# Replacements in a nanobody against YfdD

The target is YfdD, a UPF0223 family protein from Bacilli. The site combines a loop near its N terminus, the helix that follows, and a small patch on a later helix.

Target sequence: MKENYNYPLDLSWSTTEMTEVLSFFNQVEKFYESKVEKEVFLESYNAFKKIVPSKMQEKQLGRDFELSSGYSLYHAVKEVKASGKRFVSADKA

Starting nanobody, a VHH of 115 residues: QLQLVESGGGLVQAGGSMRLSCAASRNIINYIVGWHRQAPGKQRELVAKIDGTSPEYADSVKGRFTISRDNTKNTVYLQMNSLKVEDTAVYYCAAGETKSGNAYWGQGTQVTVSS

Backbone model:
Amino acid sequence: MKENYNYPLDLSWSTTEMTEVLSFFNQVEKFYESKVEKEVFLESYNAFKKIVPSKMQEKQLGRDFELSSGYSLYHAVKEVKASGKRFVSADKA
Amino acid sequence: QLQLVESGGGLVQAGGSMRLSCAASRNIINYIVGWHRQAPGKQRELVAKIDGTSPEYADSVKGRFTISRDNTKNTVYLQMNSLKVEDTAVYYCAAGETKSGNAYWGQGTQVTVSS
């Protein structure tokens, strides 16, 4: 588990936008480190998508975040969407 | 690549003041620069940023903290006044160009506010 890594942020985002992006990154961190509530995670993801509507930008941010943290945005979103459980966490390999 | 080094952190009593500095390894005039903080077990949060001469602050620090920059010294400052115990965190300097997610971060400096 990485404790101090760089977040891939666009510092031109507003204060609110940056807070929402960081909140979504925190949900992804919780997915890997403990667990998330599906509804809360997906609400955070939807807020993130309004800020980063381009799939290309989302993929770039996801690659940068995974390089620094080891956590995949894509995998976390995919697993949470597919789960029928209220609380979801990363499977161990 | 751009390197950022924070300094000025430490222990301070509640109600006190402290100034953080962030030295950049090269000219940052065209960068957006800022300060973030993270308390143990909490999400990293924006404290202040400055784009050119236009500062923005988180509501929790507005009126108490002031961000400034000296482009001739490639340095960013955070003046923190009226410190509260809840301001205790590691403070990170950040600098970035837009649109790539390529924010550069310092390693952080600990600020501890005791009651």

All structures and binding effects described here are computed, and none has been measured. Numbering runs sequentially along each chain, without an antibody scheme.

In the starting model, the nanobody's Ile32 and Ala103 rest against target Leu11, while its Lys49 and Trp105 hydrogen-bond to the backbone of the target loop. Framework residues His36, Gln43 and Leu46 lie along the adjoining helix, and Arg44, Tyr92 and Gln107 gather around target Asn4. Each round makes one replacement in the working design, meaning the best nanobody so far.

## Round 1: Ala94Met

Ala94Met leaves the nanobody's predicted hold on the target looser than the working design's. Ala94, at the base of CDR3, only grazes target Leu11, and with methionine there the complex cannot be modelled reliably. There may be too little room for a long side chain, and alanine stays.

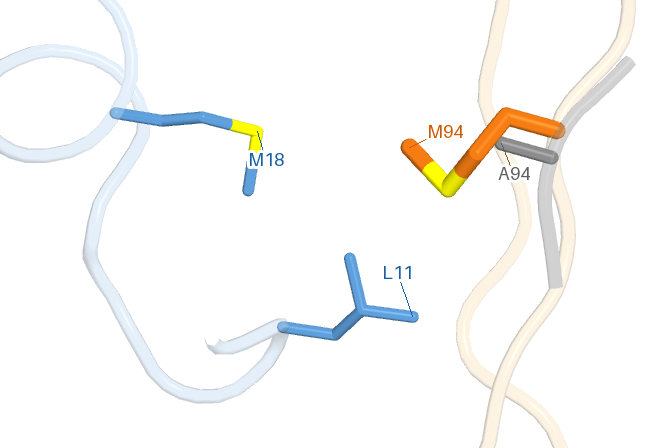
Ala94Met beside target Leu11 and Met18, with the old side chain in gray, the new one in orange and target residues in blue. In every panel, a dashed line is a polar contact in that particular model; the text goes by what most predictions agree on, which may be fewer bonds.

## Round 2: Ala103Met

Computed against the working design, Ala103Met is negative for binding. The alanine methyl in CDR3 sits against target Leu11, whereas the methionine variant has no dependable placement. Methionine generally suits a leucine neighbor, so the difficulty is probably its size. Ala103 is retained.

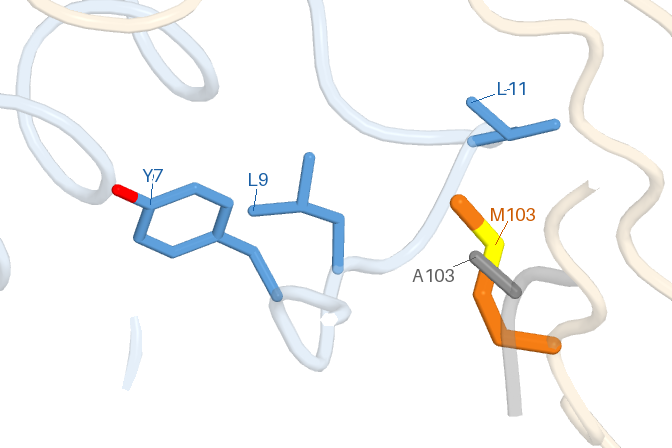
Ala103Met with target Tyr7, Leu9 and Leu11.

## Round 3: Gly96Tyr

Gly96Tyr is predicted to be unfavorable for binding and is dropped. Gly96 in CDR3 brushes target Leu11, and adding the ring leaves the binding geometry uncertain. A plausible reading is that the target loop passes too close to admit a tyrosine.

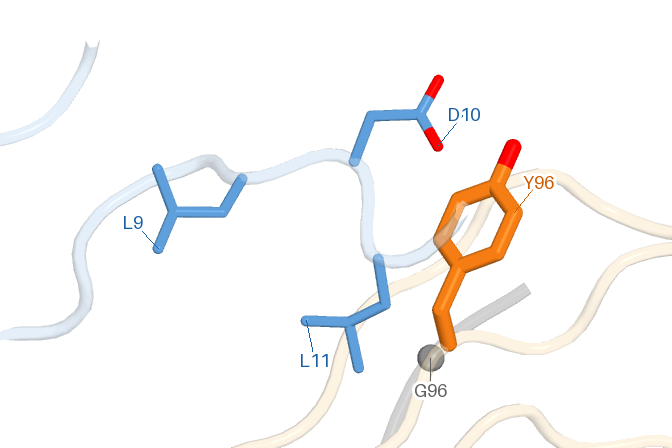
Gly96Tyr alongside target Leu9, Asp10 and Leu11.

## Round 4: Ile32Trp

Ile32Trp underperforms the working design in predicted binding. Ile32 in CDR1 lies against target Leu11 and Ser12, and no trustworthy arrangement emerges with tryptophan. The broad, rigid indole may not fit where a compact aliphatic group does, and isoleucine stays.

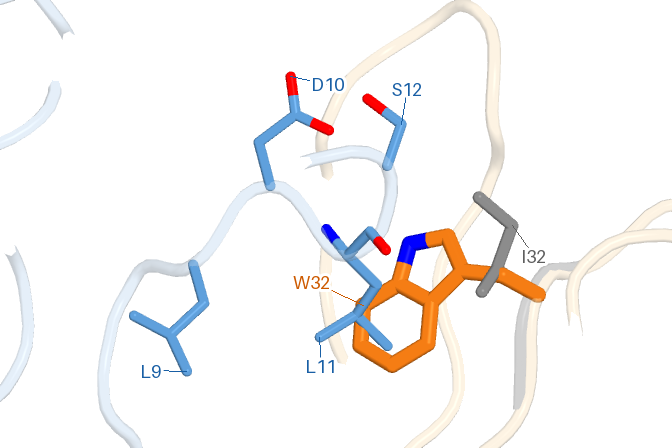
Ile32Trp, superposed on the earlier design's pose, with target Leu9, Asp10, Leu11 and Ser12.

## Round 5: Thr98Lys

Thr98Lys moves predicted binding in no clear direction. Neither threonine nor lysine keeps a lasting contact with the target from this CDR3 position. Target Asp10 is in the vicinity, but a positive charge alone appears to add little. The working design keeps threonine.

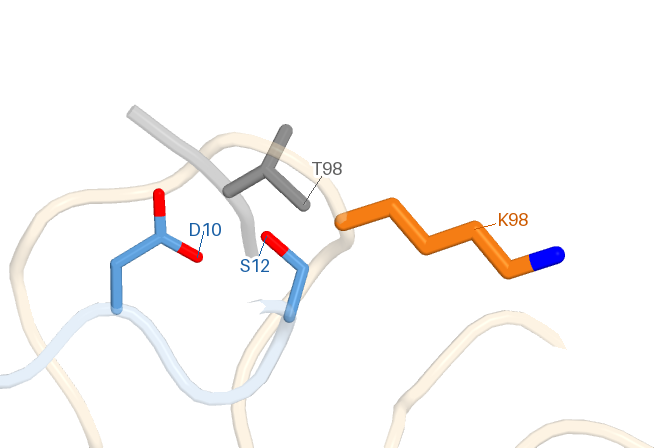
Thr98Lys with target Asp10 and Ser12.

## Round 6: Lys49Met

Lys49Met loosens the modelled hold on the target. Lys49 in CDR2 donates hydrogen bonds to the backbone of target Leu11 and Trp13, while the methionine variant cannot be placed with confidence. Methionine has much of lysine's reach but no donor group, so losing those bonds is the likely cost. Lysine stays.

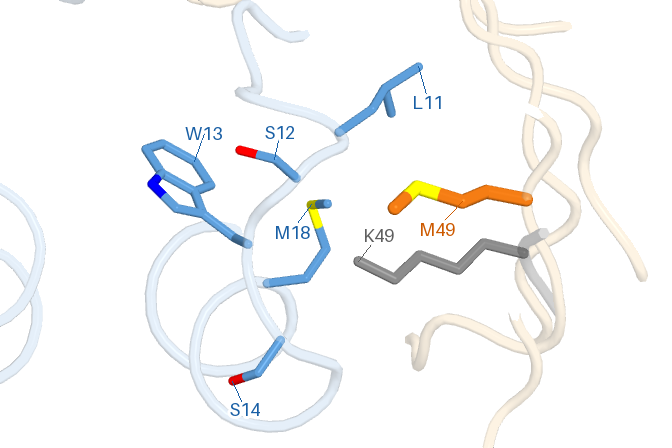
Lys49Met with target Leu11, Ser12, Trp13, Ser14 and Met18.

## Round 7: Asn102Pro

Asn102Pro comes out negative for computed binding and is set aside. Asn102 makes only glancing contact with target Leu9 and Asp64, and the proline variant yields no well-defined complex. Proline removes a backbone NH and restricts the chain, which could distort CDR3.

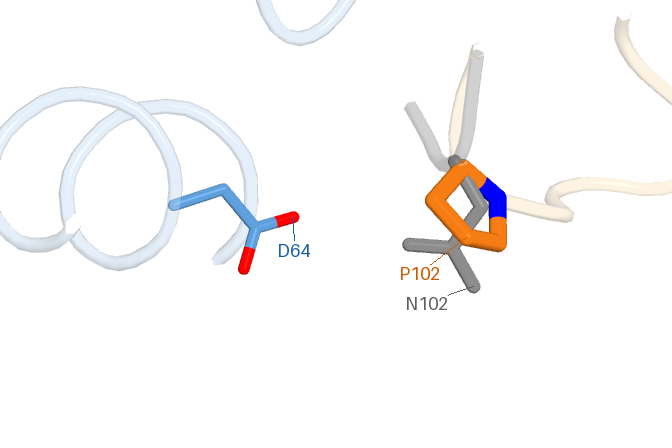
Asn102Pro near target Asp64.

## Round 8: Gly96Gln

Gly96Gln is expected to be unfavorable for binding, so glycine remains. Its light touch on target Leu11 gives way to a model too uncertain to interpret. A flexible polar side chain shares tyrosine's fate, suggesting that the problem goes beyond aromatic bulk.

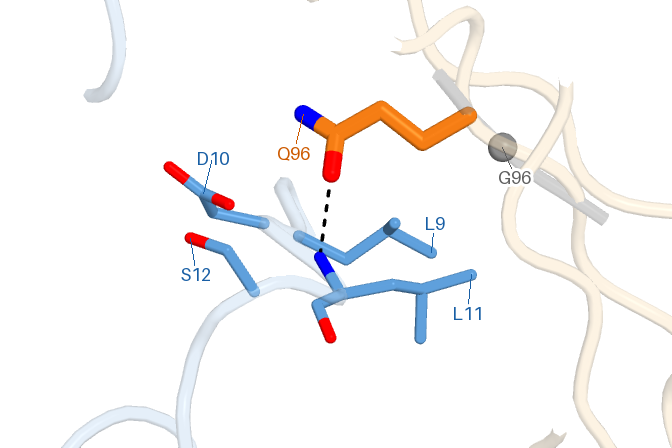
Gly96Gln with target Leu9, Asp10, Leu11 and Ser12.

## Round 9: Ala95Leu

Ala95Leu falls behind the working design in the predictions. Ala95 in CDR3 just reaches target Leu11, and with leucine the nanobody's position on the target is unresolved. The branched side chain may crowd the base of CDR3, and it is not kept.

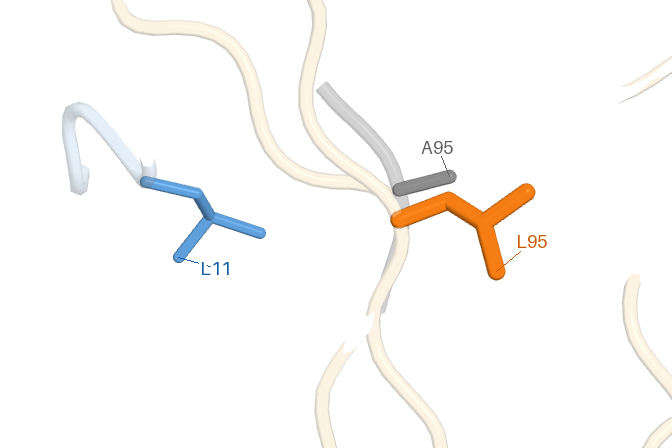
Ala95Leu beside target Leu11.

## Round 10: Gly96Asp

Gly96Asp sends predicted binding downward. Glycine skims target Leu11, while the aspartate variant has no convincing bound orientation. Repulsion from target Asp10 could contribute, but a need for glycine's small size or backbone freedom would explain tyrosine, glutamine and aspartate together. Gly96 stays.

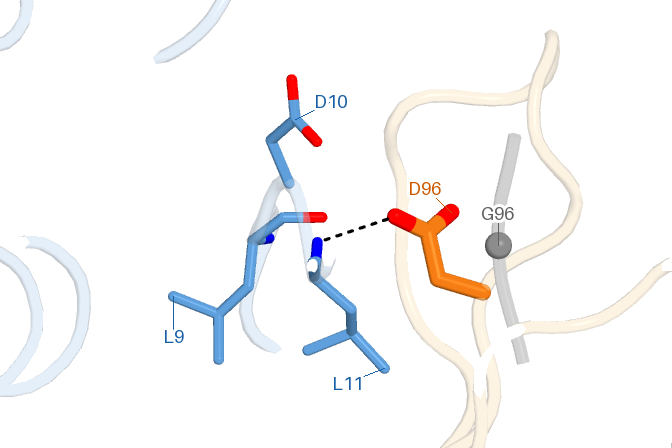
Gly96Asp with target Leu9, Asp10 and Leu11.

## Round 11: Ala95Met

Ala95Met leaves the predicted hold about as it was, and the working design keeps alanine. Both side chains make only marginal contact with target Leu11. Unbranched methionine can perhaps bend away from the crowding suspected for leucine, without finding anything more to grip.

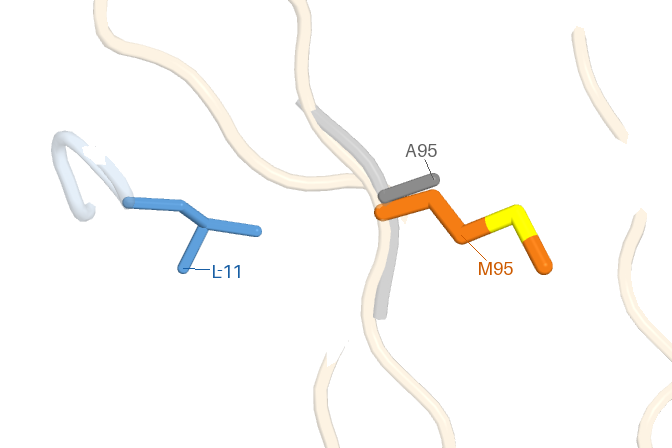
Ala95Met beside target Leu11.

## Round 12: Thr98Arg

Computed against the working design, Thr98Arg is positive for binding and is carried forward. Neither residue holds a persistent target contact in this comparison, so the contacts do not explain the gain. Since lysine makes no clear difference, arginine's longer reach or broad guanidinium group may matter more than charge alone.

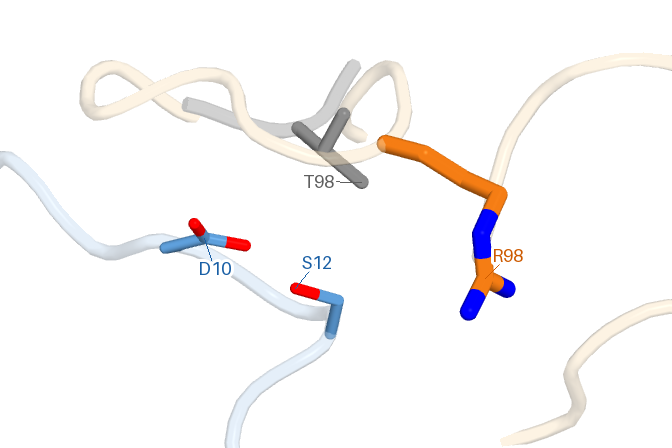
Thr98Arg with target Asp10 and Ser12.

## Round 13: Glu97Leu

Glu97Leu is predicted to be favorable for binding and joins Arg98 in the working design. Neither glutamate nor leucine engages the target consistently, and the nanobody's Ala103 loses its packing against target Leu11. The contacts therefore offer no explanation. Leucine might influence the shape of CDR3, or removing a negative charge might ease the approach to a loop carrying target Asp10.

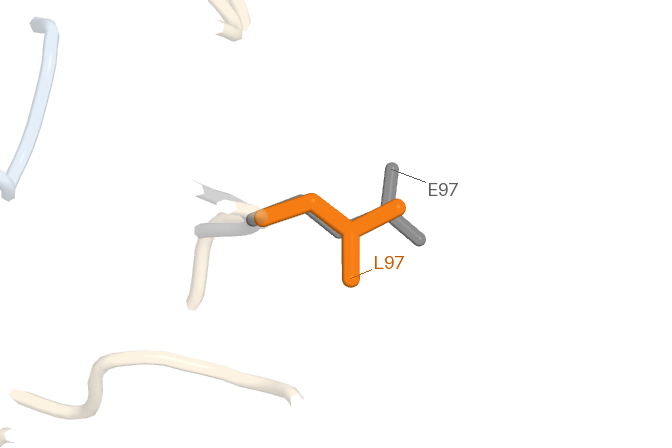
Glu97Leu, with no target residue near enough to be drawn.

## Round 14: Ala94Gly

Ala94Gly underperforms the working design by a wide margin in predicted binding. Alanine's contact with target Leu11 is slight, yet without the methyl group there is no reliable model of the complex. Methionine also fares poorly here, so alanine may fill a small space while keeping the backbone firmer than glycine would. It is retained.

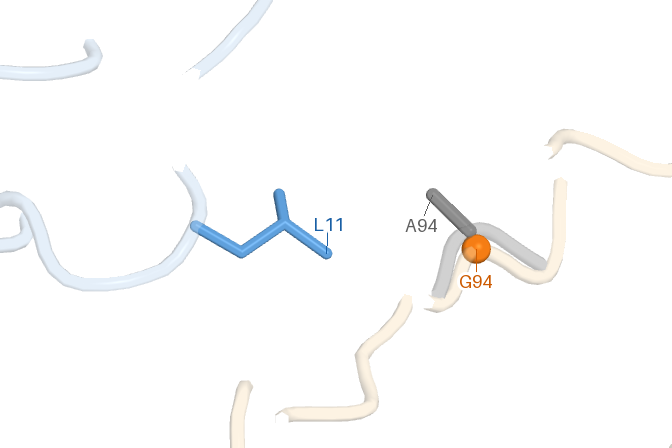
Ala94Gly, superposed on the earlier design's pose, with target Leu11.

## Round 15: Gly34Leu

Gly34Leu sends computed binding sharply downward and is discarded. Gly34 in CDR1 lies just within reach of target Leu11, and the leucine variant finds no credible seat on the target. The absence of a side chain probably leaves room that the target needs.

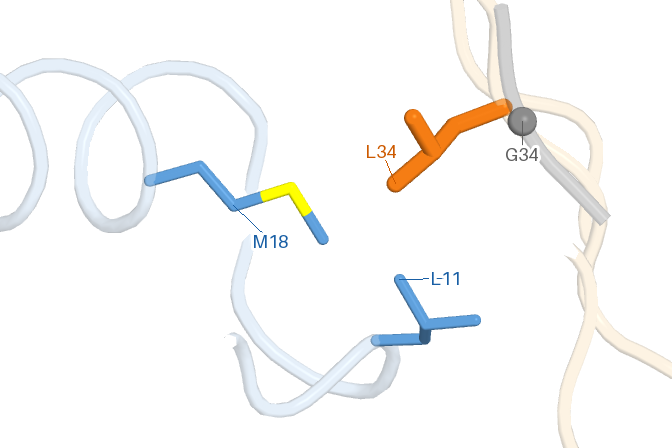
Gly34Leu with target Leu11 and Met18.

## Round 16: Gly101Thr

Gly101Thr tightens the predicted hold relative to the working design and is adopted. Gly101 in CDR3 forms a main-chain hydrogen bond with the backbone of target Leu9. Threonine preserves that bond and also nestles against target Leu9, Asp10, Trp13 and Leu61.

Elsewhere, the nanobody's Trp105 gains packing with target Tyr7, while its Glu56 loses a hydrogen bond to the backbone of target Thr15. The likely benefit is that a small branched side chain fills a partly hydrophobic recess without disturbing the backbone pairing.

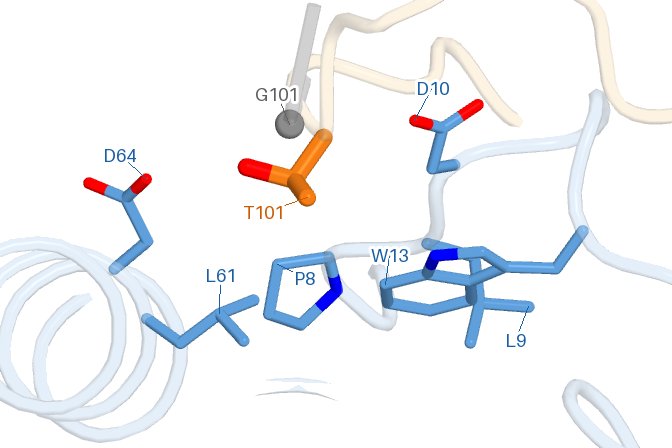
Gly101Thr among target Pro8, Leu9, Asp10, Trp13, Leu61 and Asp64.

## The design with Glu97Leu, Thr98Arg and Gly101Thr

The best design in the series carries these three CDR3 replacements. Its predicted binding is far better than that of the start, although confidence in the modelled interface is only moderate.

Final sequence: QLQLVESGGGLVQAGGSMRLSCAASRNIINYIVGWHRQAPGKQRELVAKIDGTSPEYADSVKGRFTISRDNTKNTVYLQMNSLKVEDTAVYYCAAGLRKSTNAYWGQGTQVTVSS

In this model, the nanobody's Arg98 rests against target Ser12, a contact that is not steady when arginine is first introduced. The backbones of its Lys99 and Gly106 hydrogen-bond to target Asp10 and Asn4, respectively.

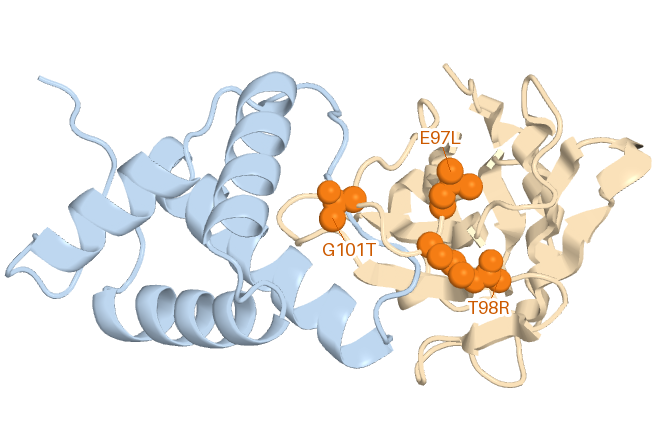
The whole final complex, with the target in pale blue, the nanobody in pale orange and the side chains that differ from the start as orange spheres.

## What YfdD wants from a binder

The predictions favor a nanobody that hydrogen-bonds to the backbone of the target's N-terminal loop and fits closely around its side chains. That means a donor such as lysine at position 49, a compact aliphatic residue such as isoleucine at 32, and a small branched residue such as threonine at 101. Leucine at 97 and arginine at 98 are also preferred, for less certain reasons.

The framework carries much of the remaining interface. Its aromatic Trp105 lies along target Asn6, Tyr7 and Leu9, hydrophobic Leu46 meets target Thr15 and Met18, polar Gln43 meets target Ser23 and Asn26, and Arg44 and Tyr92 engage target Asn4. These positions are not varied, so their tolerance for other side chains is unknown.

Around target Leu11, the predictions favor keeping the nanobody's small residues: glycine at 34 and 96, and alanine at 94, 95 and 103, with methionine tolerated at 95. They argue against adding bulk elsewhere in this cluster or at 32, placing leucine at 95, trimming Ala94 to glycine, removing the donor at 49, or putting proline at 102.